Side-chain substitutions in a minibinder against CheX

The target is the chemotaxis protein CheX from Pirellulaceae: MTIEQSVTHAIDASMRNTFRKMLASDANTIQTCSANQTMVCVEDDDDVISVTIQWSGKLAGSITLAINDNSARAWTNGLLGESEDLTEQDLIDAVQELANLVIGGAKSSLEDFDLTMSLPVVRRTDGRSLTAFATADCIDMRFKHGPIHVAVFTTLNECLLAID

The starting binder is a helical miniprotein of 86 residues: QRLERMADIIIFLLQNAIETGNMGGFNIINRALMRLVKKFGGDPELVPFLKEALEILEEFDSDHSEEFEELVEALEEALEELEKLQ

This is the structural model for those sequences.
Amino acid sequence: MTIEQSVTHAIDASMRNTFRKMLASDANTIQTCSANQTMVCVEDDDDVISVTIQWSGKLAGSITLAINDNSARAWTNGLLGESEDLTEQDLIDAVQELANLVIGGAKSSLEDFDLTMSLPVVRRTDGRSLTAFATADCIDMRFKHGPIHVAVFTTLNECLLAID
Amino acid sequence: QRLERMADIIIFLLQNAIETGNMGGFNIINRALMRLVKKFGGDPELVPFLKEALEILEEFDSDHSEEFEELVEALEEALEELEKLQ
């Protein structure tokens, strides 16, 4: 299994585990696309929260989780119970936690790489600006769980593994 | 039944927050926990759950953040308040 395949598998499994544990309901089913998928998670005009976490160790990488406002509200309601009083800070904290769960869970299944996680960096942006993030070398993963759509963009730096 | 599911969610969040040391994780857990207490304040299973959560946090023997200490204090205050109802 290649490093990219291992990372893709770890993130996919972690997202599925996170949604299963956090949003288990009578009707929810997790759907995922492959890393090169056509699923639309974020429209150009969407308000977006993105969270970037760095990995360092026997591999290095930058993982960005992005979610639009409607999906962020649905996720946050799942965490706190349904409420009409969600604040901007509630959304930011909840999306940051989604990123910690997914990326932290993926790190835990990659023990052989001795990874360390950075603190998350949270940004408000829009869908147009997010598409500037994707590069040819980026692993692009898309996820859907009920009304929630999440994109995960991963860039791996192979130089740490090739040192000497 | 509903309490058990929400309790399992909070335990999962606690374990992840401890592993990562993420300050945002403790803040959202605190809010989720306080909503649980408000919703299930009369449920006899609530007190045992809050004690379990506190035991998990007390086994964490690293440097503690301000957010971690606030969560521990919130749990202790909730337990004290609920025990007055007995």

The site on the target includes the hydrophobic residues M22, L79, L80 and L101, the acidic D90, D93 and E97, the polar N100 and S108, and a loop running from M117 to P120. The binder faces it with its first two helices and the loop between them.

Every structure here, and every verdict on whether binding rises, falls or holds, is computed rather than measured. Each mutant is made from and compared with the baseline, the best design so far. Substitutions are always in the binder.

Mutant 1 combines N22M and R31K. The binder's loop residue N22 hydrogen-bonds to target N100 and lies against P120, while R31, in helix 2, forms salt bridges with target D90 and D93. In the model, the pair makes the binder stickier toward the target, and this becomes the baseline. The new methionine packs on target N100, and K31 keeps the D90 bridge while leaning on L80. Nearby, binder M23 reaches target L119, and the backbone of binder G24 hydrogen-bonds to N100. A closer fit around the loop may contribute, though neither substitution can be credited alone.

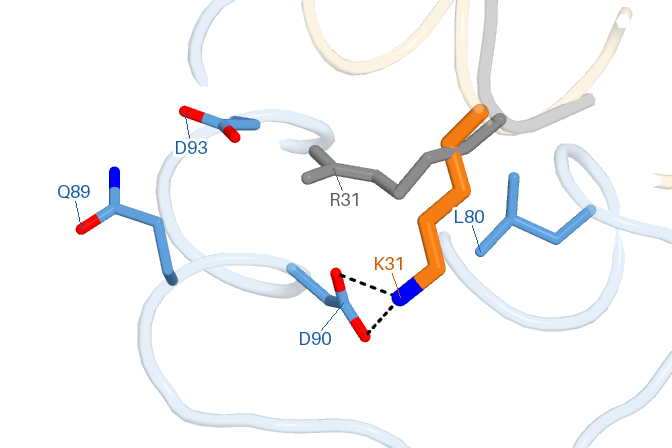
R31K near target L80, D90 and D93, with the old side chain gray, the new one orange and target residues blue. In every panel, a dashed line is a polar contact in that particular model; a bond that most other predictions lack is treated as absent in the text.

Mutant 2 carries I9R and F12W, both in helix 1. Binder I9 rests on target M22, and F12 packs against target K21, M22 and L101. The variant is predicted to keep roughly the baseline's affinity, so it is not adopted. R9 still lies on target M22, and W12 retains the phenylalanine's partners while adding T18. This patch seems to accommodate a larger aromatic ring without obvious reward.

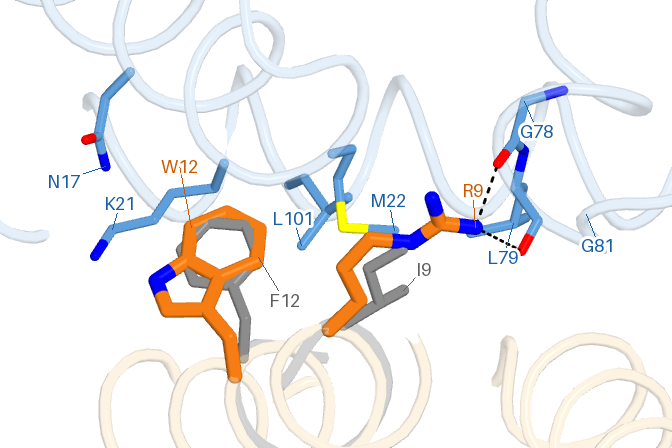
F12W and I9R beside target K21, M22, L79 and L101.

Mutant 3 introduces M22S and K31D. Binder M22 lies against target N100, and K31 touches target L80 and pairs with D90. The modelled interaction with the target suffers badly, and the baseline stands. S22 hydrogen-bonds to N100, but the target contacts of binder M23 and G24 disappear. D31 still touches L80, yet now places a negative charge close to D90. Exchanging attraction for repulsion is a plausible cause, perhaps compounded by poorer packing around the loop.

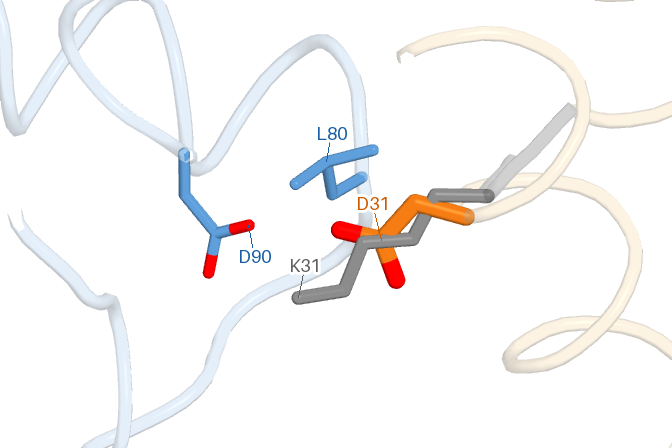
K31D next to target L80 and D90.

Mutant 4 pairs M23G with K31L. Binder M23, early in helix 2, packs on target L119, and K31 bridges to target D90. The variant's predicted engagement with the target fades, and it is set aside. L31 packs on L80 and D90 but cannot form a salt bridge, and G23 makes no lasting contact. Binder G24 also loses its hydrogen bond, although binder M22 gains target M117. Greasy contact may be a poor replacement for charge pairing at position 31, but the missing methionine could matter too.

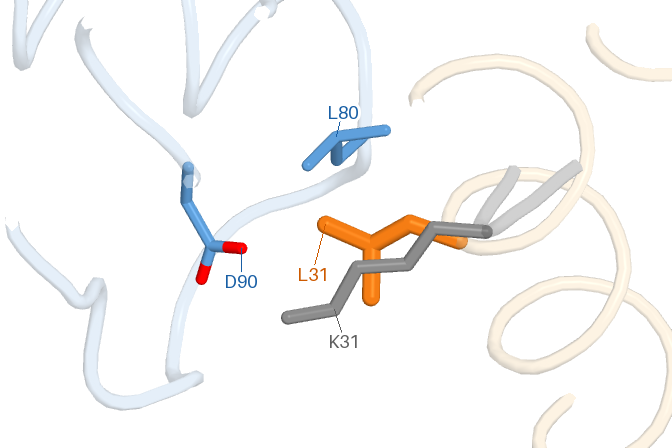
K31L next to target L80 and D90.

Mutant 5 makes I9G and R35N. Binder I9 sits on target M22, while R35, in helix 2, packs on target L80 and hydrogen-bonds to S83. These substitutions render the modelled binder stickier, and both enter the baseline. G9 only grazes target K21 and M22, N35 hydrogen-bonds to the backbone of L80, and the G24 hydrogen bond is lost. A short amide may secure this edge with less flexibility than arginine, though the contacts do not fully explain the gain.

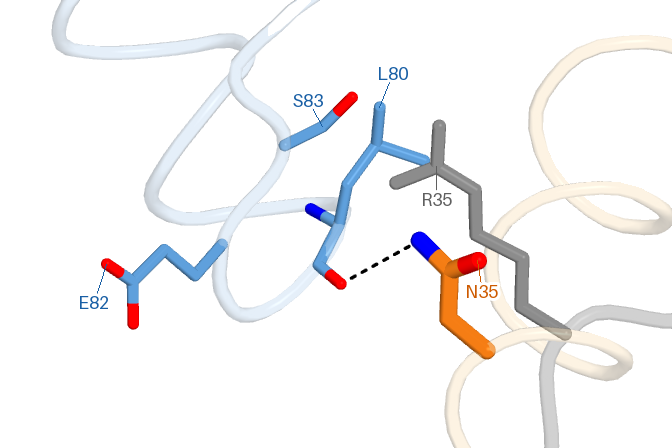
R35N near target L80, E82 and S83.

Mutant 6 tests F12R and G25L. Binder F12 covers target K21, M22 and L101, while G25, in helix 2, just brushes target E97. The variant is expected to lose a great deal of affinity and is dropped. It has no reliably predicted placement on the target, so its contacts cannot be read. Arginine may be ill-suited to the largely hydrophobic patch, or leucine may crowd the space that glycine left open.

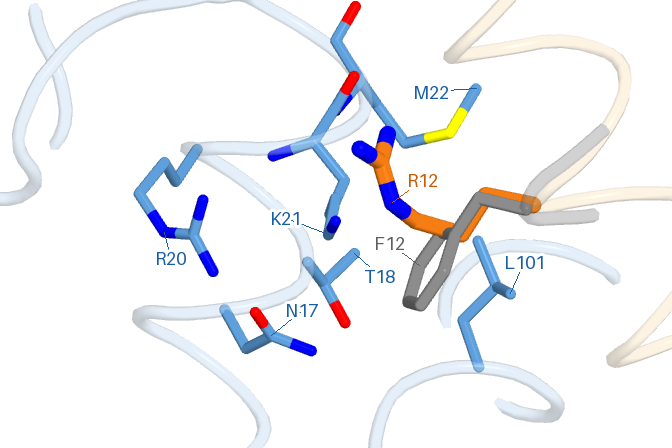
F12R, overlaid on the baseline's pose, among target T18, K21, M22 and L101.

Mutant 7 changes neighbours in helix 1 with F12I and L13D. Binder F12 packs on target K21, M22 and L101, and L13 on target M22, E97 and L101. The computed interaction suffers heavily, leaving the baseline unchanged. I12 holds only K21, while D13 touches target M22 and brings its negative charge close to E97. Neither reaches L101 any longer. Uncovering that leucine may be costly, and charge repulsion could add to the loss.

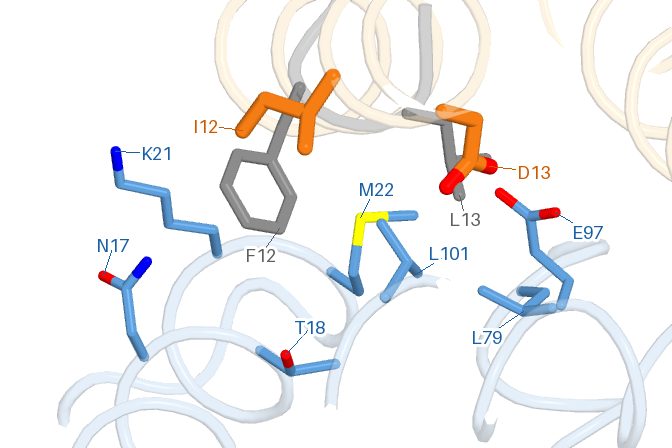
L13D and F12I near target K21, M22, E97 and L101.

Mutant 8 brings in G25S and N27P, both in helix 2. Binder G25 hardly touches target E97, and N27 makes only glancing contact with target D93. Engagement with the target is predicted to intensify, and this becomes the baseline. S25 hydrogen-bonds to both E97 and N100, while P27 has no stable target contact. Binder F12 gains target T18, and binder I28 loses target A94. The small hydroxyl seems well matched to its polar neighbours, although proline might also help by shaping the helix.

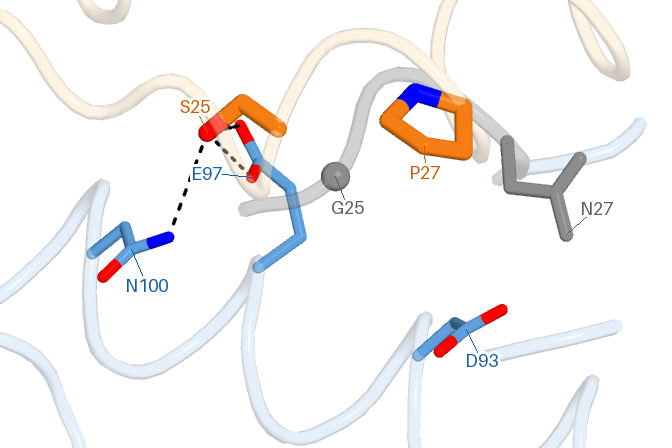
G25S and N27P near target D93, E97 and N100.

Mutant 9 combines L33I in helix 2 with E70N in helix 4. Neither original residue has a consistent contact with the target. In the model, the pair leaves the binder about as sticky as before, and the baseline is retained. I33 and N70 also stay clear of the target, which probably explains why so little changes.

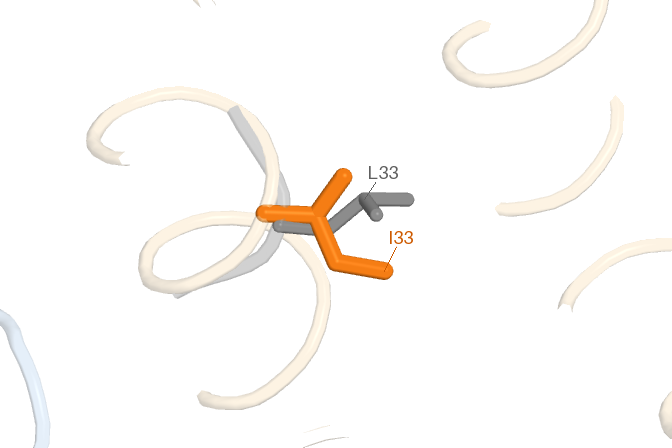
L33I, with no target residue close enough to be drawn.

Mutant 10 carries F12T and K39G. Binder F12 now packs on target T18, K21, M22 and L101, while K39, in helix 2, skims target E82. The variant is predicted to lose much of its affinity and is discarded. T12 keeps only target M22, G39 has no persistent contact, and binder T20 comes away from target M117. Threonine is probably too small to cover the ring's patch, and glycine may also loosen helix 2.

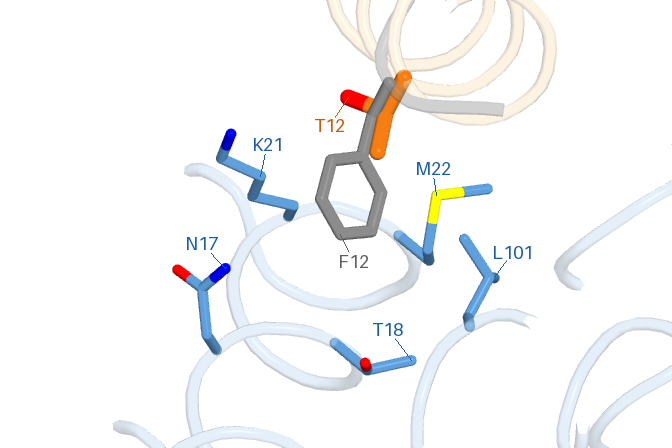
F12T among target T18, K21, M22 and L101.

Mutant 11 makes R5S and F12L in helix 1. Binder R5 lies against target A24, and F12 spans target T18, K21, M22 and L101. The modelled interaction suffers, so the baseline stays. S5 scarcely reaches target K21 and A24, and L12 holds K21 and L101 but gives up T18 and M22. Leucine appears to replace the ring only in part, though the shorter side chain at position 5 may share the blame.

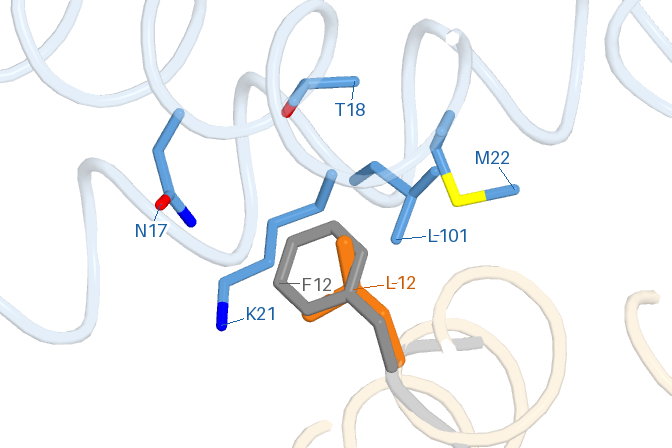
F12L among target T18, K21, M22 and L101.

Mutant 12 introduces S25K and N35K. Binder S25 hydrogen-bonds to target E97 and N100, and N35 to the backbone of target L80. Predicted engagement fades sharply, and neither lysine is kept. K25 only brushes target Q96 and E97, and K35 does the same at L80, E82 and S83. Binder T20 and I28 pick up target G104 and A94, respectively, but F12 loses T18, and binder N16 loses a hydrogen bond to the backbone of N100. Despite the acids nearby, long lysines seem unable to replace short, well-placed hydrogen bonds.

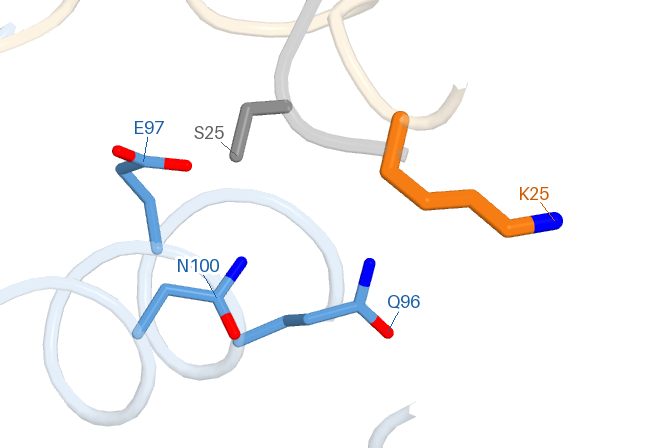
S25K beside target Q96, E97 and N100.

Mutant 13 pairs E4K with L13E in helix 1. Binder E4 has no regular target contact, while L13 packs on target M22, L79, E97 and L101. The substitutions render the modelled binder neither appreciably more nor less sticky, and are not carried forward. K4 stays off the target, and binder I28 regains target A94. E13 loses L79 and sits near the like-charged E97, yet still packs on target M22 and L101. Glutamate's extra length may preserve packing that aspartate could not. Its tolerance also suggests that F12I contributed to the loss in mutant 7.

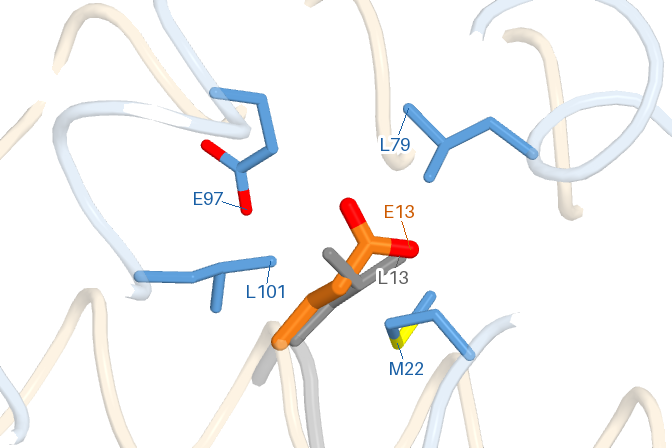
L13E among target M22, L79, E97 and L101.

Mutant 14 tests E19D and S25R. Binder E19, in helix 1, hydrogen-bonds to target S108, and S25 to target E97 and N100. The variant is expected to lose affinity, and the baseline holds. D19 no longer reaches the target steadily. R25 packs on E97 and N100 and forms a salt bridge with E97, but binder L13 loses target L79, and binder M22 loses target N100 and M117. Arginine's bulk may displace its neighbours, and the new bridge apparently cannot offset the combined losses.

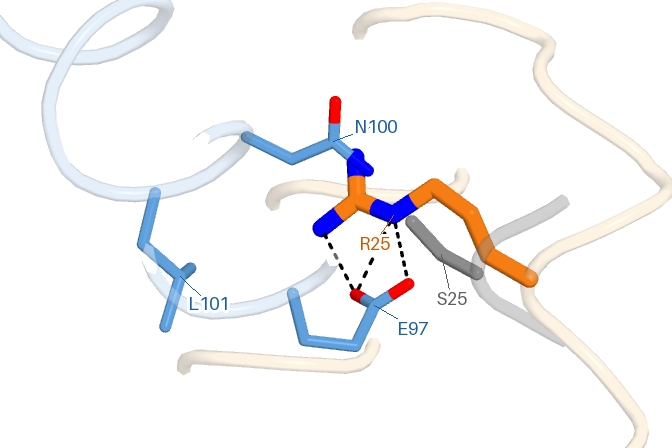
S25R beside target E97, N100 and L101.

Mutant 15 makes I28K and K31Y in helix 2. Binder I28 nestles against target L79, L80, D93 and E97, while K31 touches L80 and bridges to D90. The computed interaction suffers severely, and the mutant is rejected. The model finds no dependable binding position, so any explanation is tentative. Lysine would put a charge against the target's leucines, and tyrosine would add bulk while removing the partner of D90.

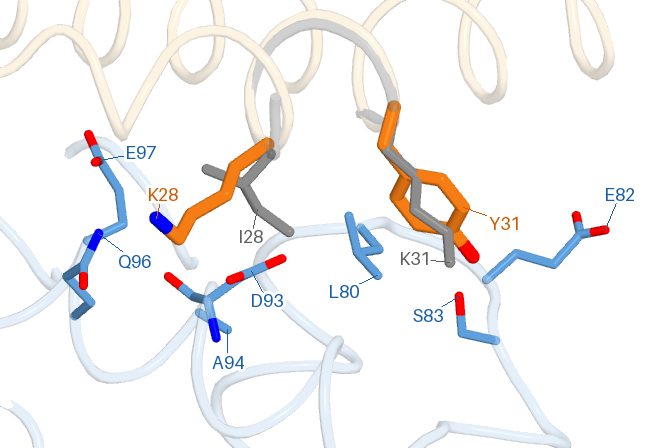
I28K and K31Y, overlaid on the baseline's pose, near target L80, D93, A94 and E97.

Mutant 16 combines E19I and K39V. Binder E19 hydrogen-bonds to target S108, and K39 lightly touches target E82. The variant's engagement likely fades, according to the model, and the baseline remains. I19 merely grazes S108, and V39 makes no sustained contact. Binder F12 also loses target T18, and binder T20 loses target M117. As with aspartate at position 19, the missing hydrogen bond may matter, although changing K39 could contribute.

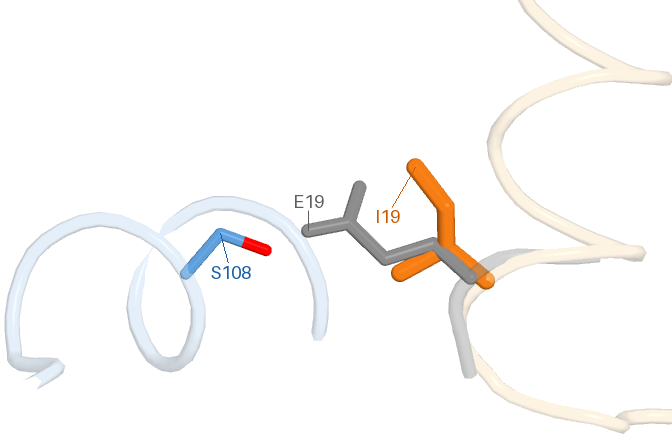
E19I beside target S108.

The best design overall is mutant 8, which carries I9G, N22M, G25S, N27P, R31K and R35N. It has a confidently modelled interface and is predicted to bind far better than the starting design: QRLERMADGIIFLLQNAIETGMMGSFPIINKALMNLVKKFGGDPELVPFLKEALEILEEFDSDHSEEFEELVEALEEALEELEKLQ

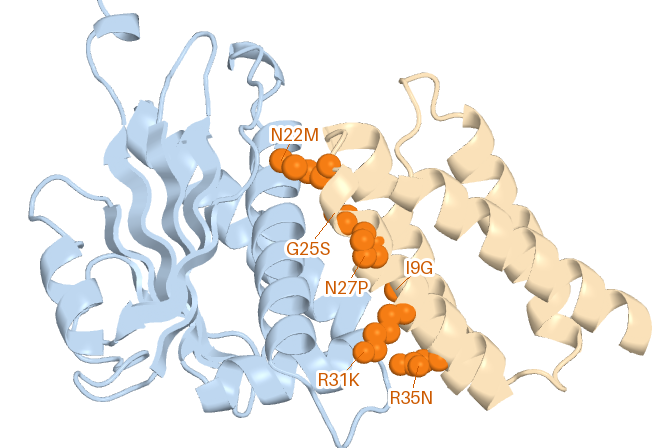
The final complex, with the target pale blue, the binder pale orange and the side chains that differ from the start shown as orange spheres.

Substitutions came in pairs, so the preferences at single positions are inferences. The predictions favor an aromatic ring at binder position 12, phenylalanine or tryptophan, over target T18, K21, M22 and L101. Beside it, position 13 needs enough length to reach L101, as leucine and glutamate do, while position 9 can do without a side chain. Hydrophobic I28 covers target L79 and L80, and binder T20 and M22 pack on the target loop that begins at M117.

Among polar contacts, the predictions favor serine at 25 for target E97 and N100, lysine at 31 for D90, asparagine at 35 for the L80 backbone and glutamate at 19 for S108. Binder N16 adds a hydrogen bond to the N100 backbone. The choices to avoid are non-aromatic residues at 12, bulky ones at 25, acidic or uncharged ones at 31, and probably lysine at 28 or 35. For this target, a side chain's fit appears to count as much as a complementary charge.